The target was a DUF1492 domain-containing protein from Clostridium sp.

Target sequence: MTYQEKVKFLKRYQQIDMEINQLLLEKSEIFALGTKITPTYSNMPKGTGTSDKVQSTIEKLEAQENKINQKVDLLYKVKEDIEKTLYTVKDDTLRVLLRYRYINGLTWEKIAVNMHYTYQWVCKLHGEALRKLRVDSN

Starting nanobody, numbered sequentially along the chain: EVQLVESGGGLVQPGGSLRLSCTASGMIDSLRLMGWYRQAPGNQRELAATISNGGSAVYADSVKGRFTISRDKNTVYLQMNSLKPEDTAVYYCHLTLYSIGAGVQDYWGQGTQVTVSS

Computed backbone of the complex, before any changes:
């Protein structure tokens, strides 16, 4: 794999996690709109139009929850694949750096602070870690 | 287990300000959304504001421009300015996380009363 392909593989966990967060925010918006149901204008009894809007909201919430649950299942499968791949890097320091970046989601600056390194040294170690990383093509 | 500690409610005059806080313990690396819902007497519980671990926020239209949600790791804050009598409600801290096998889990605080009256 190229450098860019390895980075893309390692970023999958964070990408899916961000997608789940967006789906959760969308679920919050569906719920908020559903609690502000405006009755349909008509001479019909009040309950008729309100019941249709409530049922539509329930269906939208259920569909959104299904999407979220599928992505959560995928997230944990991808996390497992990345964790296994990190152990192809034998050096413990390099493995910790990759876990900080791609599992824990730390910025390069926070990684440098946590490991007591300069930013430039973290960048150098990251390049070395990727060179040693072996990604299976399954 | 997630445990919640809420603070900051009370009685305030119209135009006043209050700051709510909610601190979560346990599974804090798994927290995704933190925020508040509110419930006035006779009404259903409604969203006031929520914020993701990435900093994206959603506000109810009724509070936009007056309320500001912010988050520092496992603590979420709601700054409520220009309070109106219509903001009188019990405010419930709400957390969302997900875990292997259990999927999405929601946790609710005990609620804190906010009363805006002369």

All structures and changes in binding were predicted by computation, and none was confirmed by measurement.

The first step changed the binder's third loop, CDR3: I to V at position 100, V to L at 104 and D to H at 106. I100 had rested on the target's Y76, while V104 only grazed target L24, I68 and N69, and D106 grazed target K27. Against the starting design, the variant won on predicted affinity and became the working design. V100 stayed on Y76, L104 packed against L24 and I68 with a backbone hydrogen bond to N69, and H106 hydrogen-bonded to target E65, though the binder's T96 left L24. The longer leucine plausibly reached the nonpolar surface better, but no single substitution could be credited.

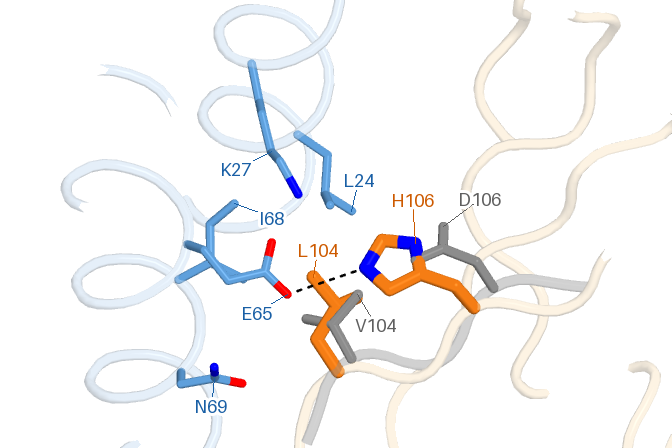
V to L at 104 and D to H at 106, with old side chains gray, new ones orange, and target L24, K27, E65, I68 and N69 blue. The close-ups each come from a single predicted structure, whose polar contacts are dashed; a bond that most other predictions lack is treated as absent in the text.

The next step substituted Y to W at position 98. The tyrosine had hydrogen-bonded to the target's D17 and lain against its I20, V72, L75 and Y76, with a backbone hydrogen bond to Y76. The prediction was a large impairment. The variant could not be placed reliably on the target, perhaps because the bigger ring fitted poorly.

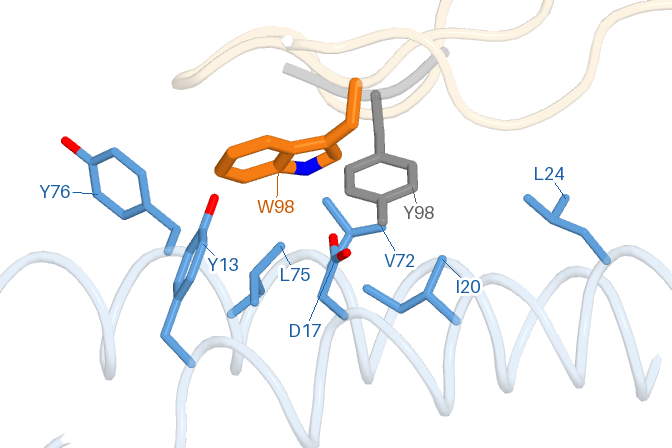
Y to W at 98, with target D17, I20, V72, L75 and Y76.

Three substitutions then came together: R to T at position 32, V to F at 100 and G to Q at 103. R32 had formed a salt bridge with target D17 and leaned on target L24; V100 had touched the target's Y76, and G103 had brushed its N69 and V72. Set against the working design, the variant was a weaker predicted binder. In a shifted pose, T32 had no lasting contact, F100 covered target D73, Y76 and K77, and Q103 skimmed N69. The binder gained contacts through L31 but lost some through L33, Y37 and N53. The missing salt bridge was one possible cause.

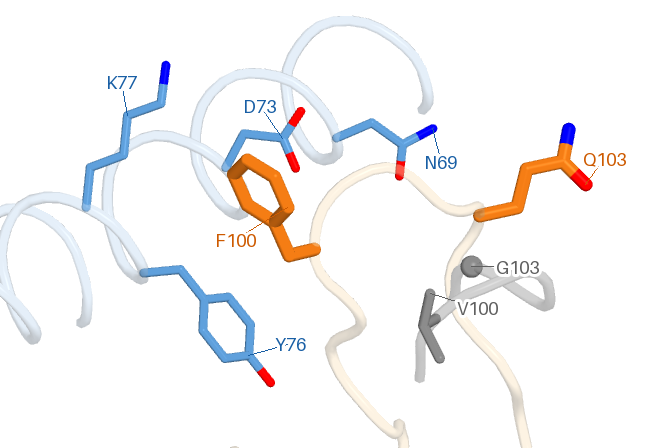
V to F at 100 and G to Q at 103, with the old binder laid onto the new pose beside target N69, D73, Y76 and K77.

V to L at position 100 replaced the valine resting on target Y76. By the model's reckoning, the variant bound about as well as the working design, which was retained. Leucine met the same ring, so its extra carbon apparently added little.

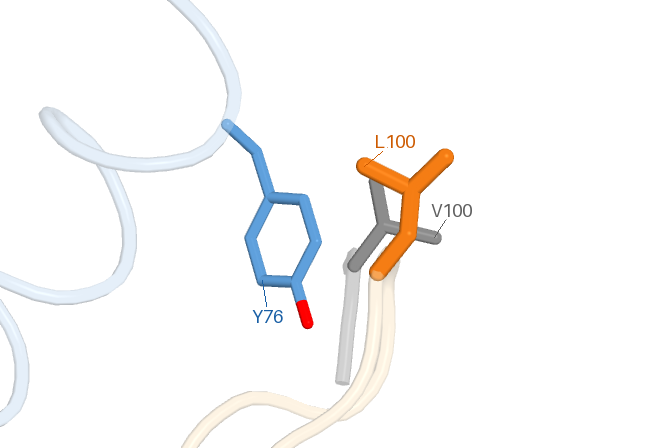
V to L at 100, beside target Y76.

Another step combined V to I at position 58, Y to W at 98 and H to D at 106. On the target, V58 had touched S28 and E29, Y98 had engaged D17 and the patch around V72, and H106 had bonded to E65. The variant lost to the working design on computed affinity. The pose moved: I58 only grazed target L25, W98 bonded to target N69 and lay on V72 and Y76, and D106 formed a salt bridge with target K27. Binder Y37 left target F31, and binder V100 left Y76. The new polar pairings apparently did not make up for the disturbed packing.

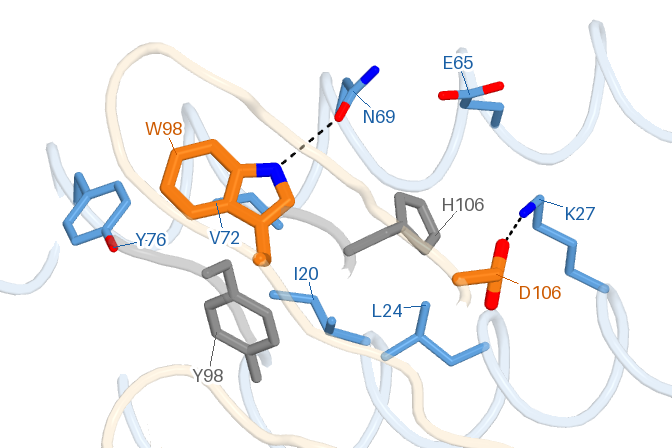
Y to W at 98 and H to D at 106, with target K27, E65, N69, V72 and Y76.

L to D at position 104 replaced the leucine lying against target L24 and I68. The modelled effect on binding was a severe impairment, and no dependable pose emerged. Aspartate is costly to strip of water, and these nonpolar neighbours probably offered its charge nothing in return.

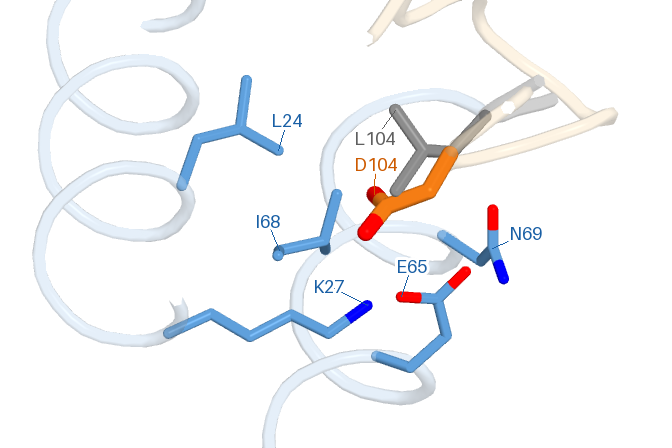
L to D at 104, laid onto the earlier pose near target L24, I68 and N69.

S to M at position 99 altered a serine in only glancing contact with target Y76. Compared with the working design, the variant was expected to bind more weakly. Methionine found no steady partner, and the binder's adjacent Y98 lost its hydrogen bonds to target D17 and Y76 and its contact with target I20. The cost seemed indirect, passed along the loop.

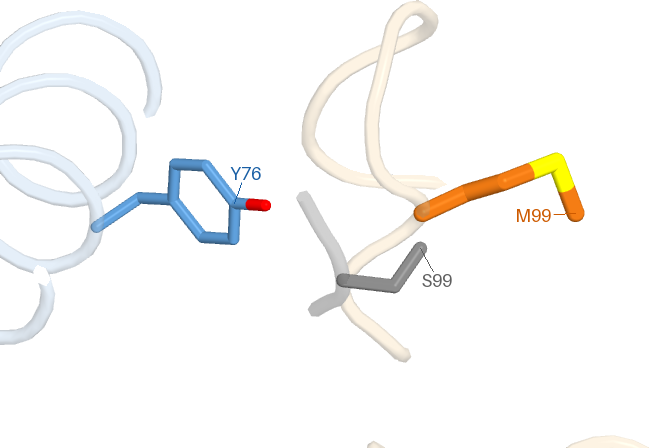
S to M at 99, beside target Y76.

The following step joined R to Y at position 32, L to R at 33 and L to A at 104. All three old residues had touched the target's L24, with R32 also pairing with its D17, L33 meeting its L25, and L104 its I68 and N69. The model judged this a far weaker binder than the working design and gave no trustworthy pose. Removing a salt bridge, bringing charge to a nonpolar patch and shortening a packing side chain could each have contributed.

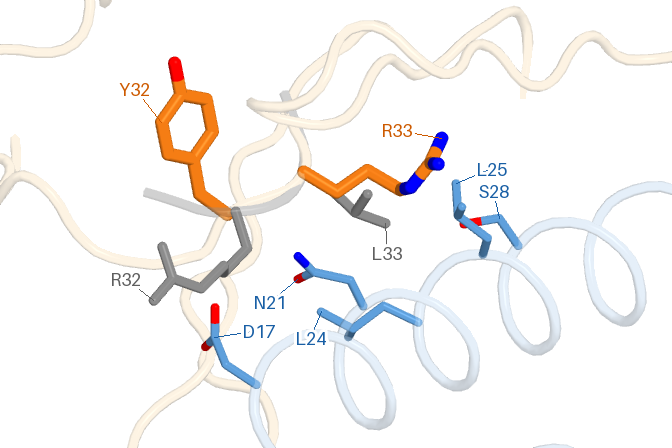
R to Y at 32 and L to R at 33, laid onto the earlier pose near target D17, L24 and L25.

Y to I at position 98 removed the tyrosine that spanned target D17, I20, V72, L75 and Y76. The variant won on predicted affinity and became the working design. Isoleucine touched only V72, so the contacts did not explain the gain. Taken with the tryptophan results, it suggested that a compact side chain was easier to accommodate here.

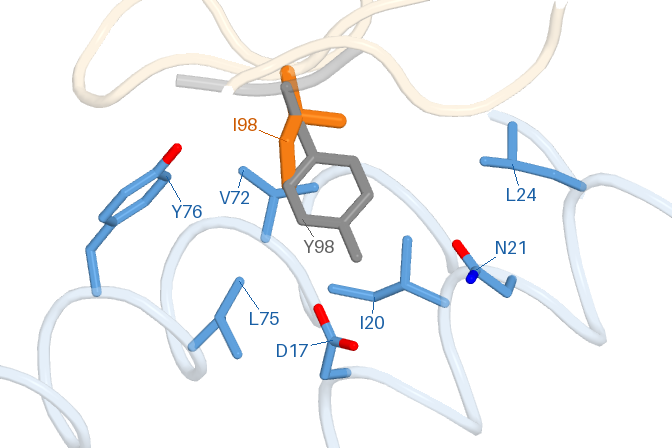
Y to I at 98, with target D17, I20, V72, L75 and Y76.

V to H at position 58 replaced a CDR2 valine then lying on target L25 and E29. The computed result was a large impairment, with no reliable placement. A wider, more polar ring may have been unable to sit where the small valine had.

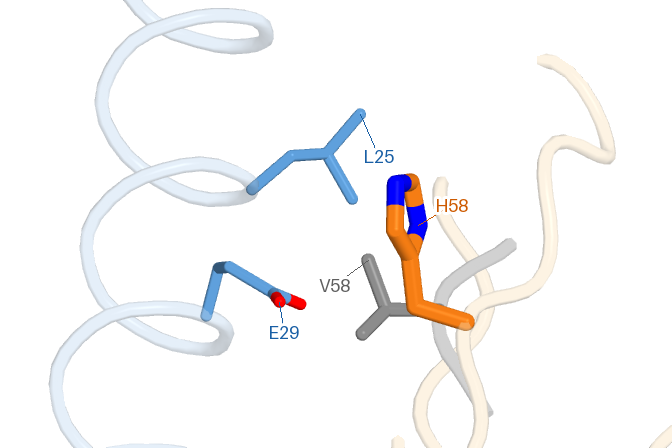
V to H at 58, with target L25 and E29.

L to I at position 33 reshaped a CDR1 side chain touching target L24 and L25. Set against the working design, the variant was an equivalent binder in prediction and was not kept. Isoleucine held only L24, and binder N53 lost its hydrogen bond to target N21. New contacts, from binder L47 to target F31 and binder T50 to target S28, may have balanced these losses.

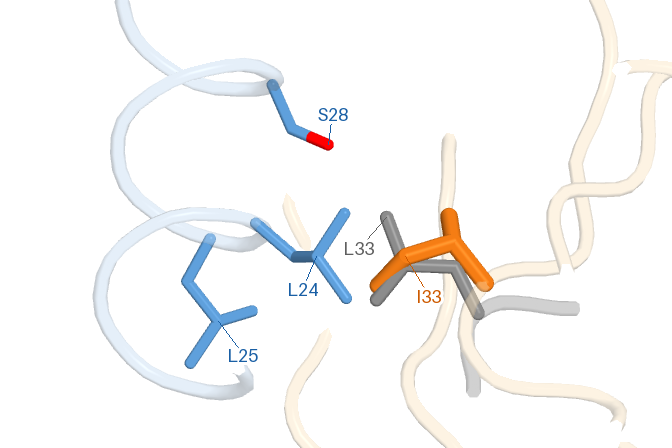
L to I at 33, with target L24, L25 and S28.

L to Y at position 33 replaced the same leucine over target L24 and L25. By the model's estimate, the variant bound far more weakly than the working design. Its pose was uncertain, but since isoleucine had been tolerated, the aromatic ring was probably too bulky.

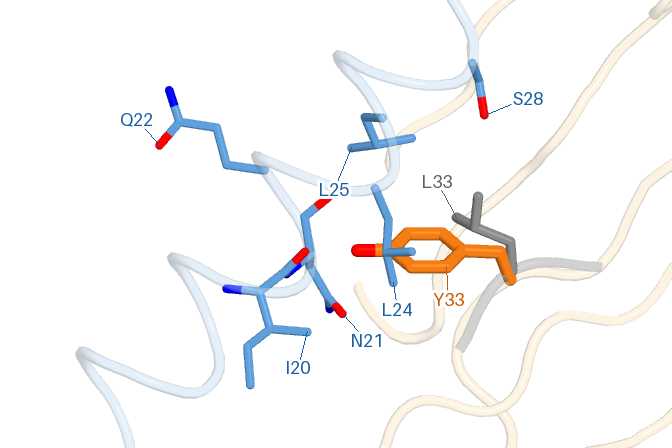
L to Y at 33, laid onto the earlier pose near target N21, L24, L25 and S28.

L to Q at position 97 changed a CDR3 residue with no lasting target contact. The variant beat the working design on computed affinity and took its place. Glutamine made no steady contact either, leaving the gain unexplained by the interface; an effect on loop shape was conceivable.

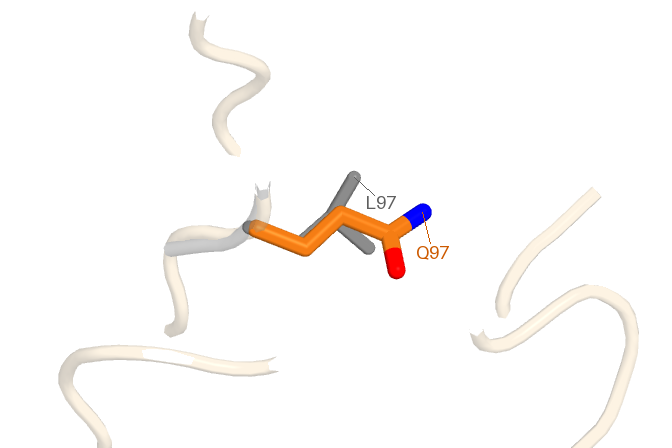
L to Q at 97, with no target residue near enough to be drawn.

S to R at position 56 replaced a serine that had skimmed target L25. The prediction was a probable wash, and serine stayed. Arginine packed against L25 and binder L47 reached target F31 and A32, but binder D61 lost its salt bridge to target K36, perhaps an even trade.

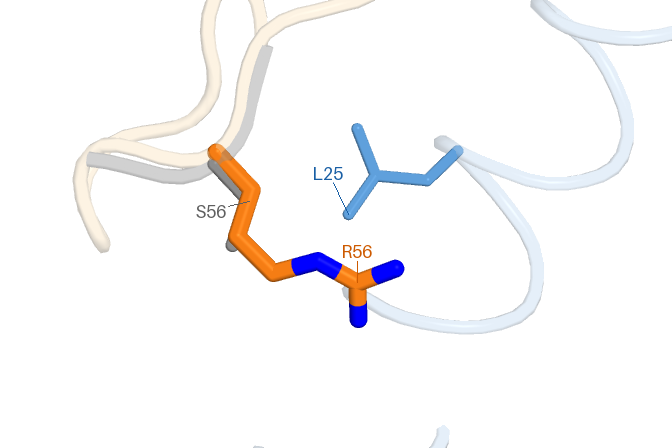
S to R at 56, beside target L25.

L to I at position 33 recurred, now alongside Q97, again replacing the leucine on target L24 and L25. The variant was modelled as equivalent to the working design and was not adopted. Much as before, packing from position 33 to L25 and the bond from binder N53 were lost, while binder L47, T50 and this time S56 gained contacts that may have compensated.

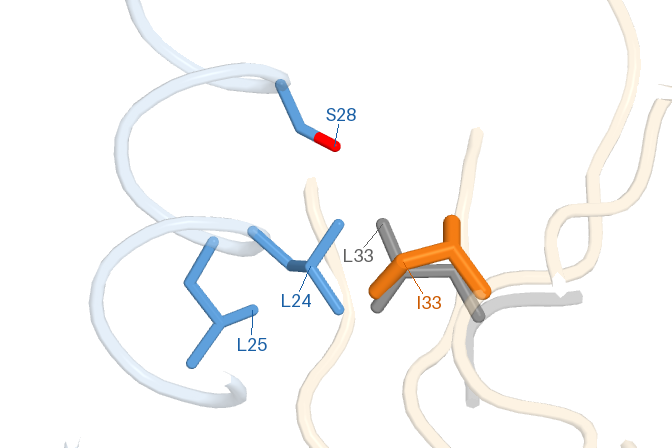
L to I at 33, beside target L24, L25 and S28.

R to S at position 32 removed an arginine that had paired with the target's D17, hydrogen-bonded to its N21 and leaned on its L24. The model rated the variant a much weaker binder than the working design and found no convincing pose. Short, uncharged serine presumably could supply neither the salt bridge nor the packing.

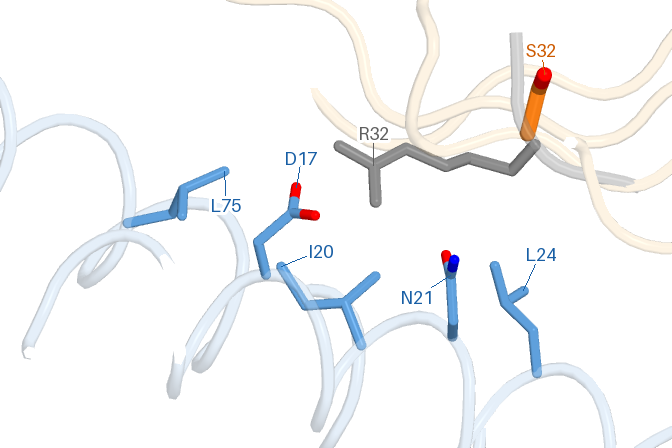
R to S at 32, laid onto the earlier pose near target D17, N21 and L24.

A further step combined L to F at position 33, N to K at 53 and L to Y at 104. On the target, L33 had touched L24 and L25, N53 had bonded to N21, and L104 had engaged L24, I68 and N69. Against the working design, the variant lost heavily on predicted affinity. F33 kept both partners, and K53 had none. Y104 lay on target L24, E65 and I68 and bonded to target K27, but lacked the backbone bond to N69. Although contacts also appeared elsewhere, the lost hydrogen bonds or added bulk may have mattered more.

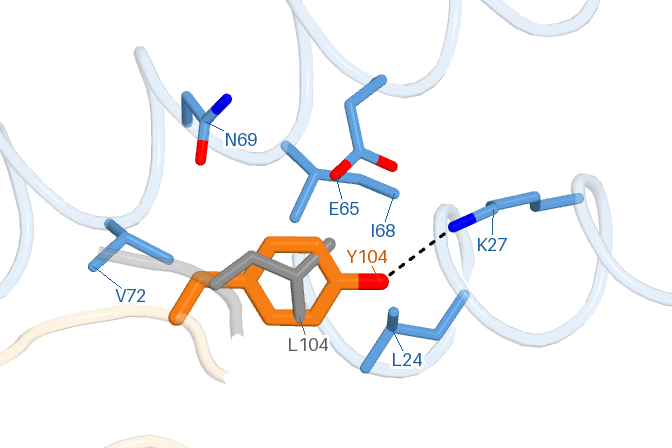
L to Y at 104, with target L24, K27, E65, I68 and N69.

L to P at position 104 replaced the leucine that packed against target L24 and I68 and made the backbone bond to target N69. The prediction was an impairment. Proline kept the packing but lost that bond, plausibly because it has no backbone amide hydrogen to donate. Binder H106 also let go of target E65, and binder V58 of target S28.

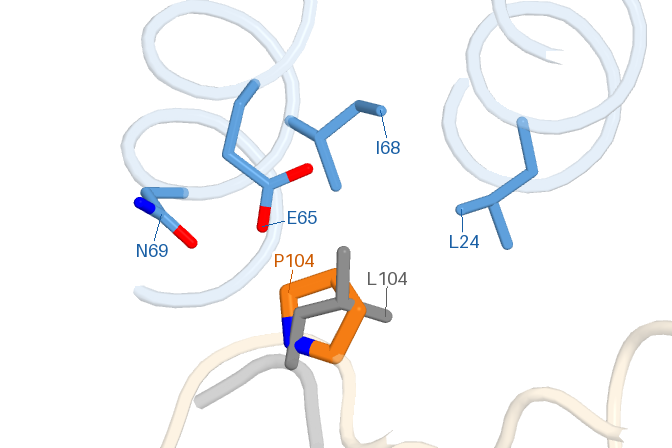
L to P at 104, with target L24, E65, I68 and N69.

The best design overall carried Q97, I98, V100, L104 and H106. It was predicted to bind far better than the start, with moderate confidence in its modelled interface.

Final sequence: EVQLVESGGGLVQPGGSLRLSCTASGMIDSLRLMGWYRQAPGNQRELAATISNGGSAVYADSVKGRFTISRDKNTVYLQMNSLKPEDTAVYYCHLTQISVGAGLQHYWGQGTQVTVSS

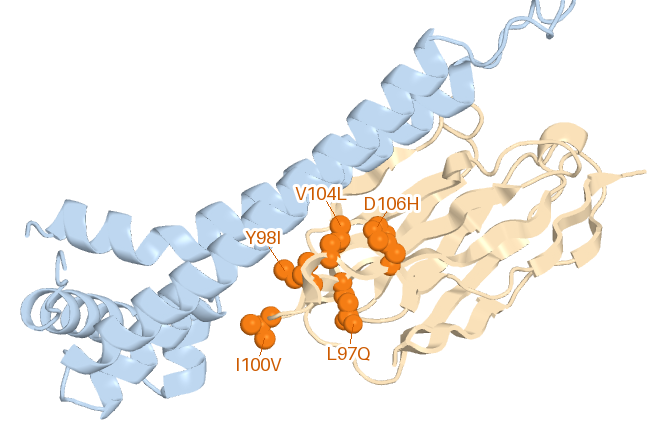
The final complex, with the target pale blue, the binder pale orange and side chains that differ from the start as orange spheres.

The predictions favored aliphatic side chains of modest size against the target's helices, supported by polar contacts. They favored arginine at binder position 32 for target D17, N21 and L24; leucine or isoleucine at 33 for target L24; valine at 58 for target L25, S28 and E29; and leucine at 104 for target L24 and I68, with its backbone free to bond to N69. Isoleucine at 98 suited target V72, valine or leucine at 100 suited target Y76, and glutamine was preferred at 97 for no visible reason. The binder's Y37, N53, D61 and H106 met the target's F31, N21, K36 and E65 respectively, though none was tested alone. The predictions disfavored larger rings at 33, 58 and 98, a short side chain at 32, methionine at 99, and aspartate or proline at 104.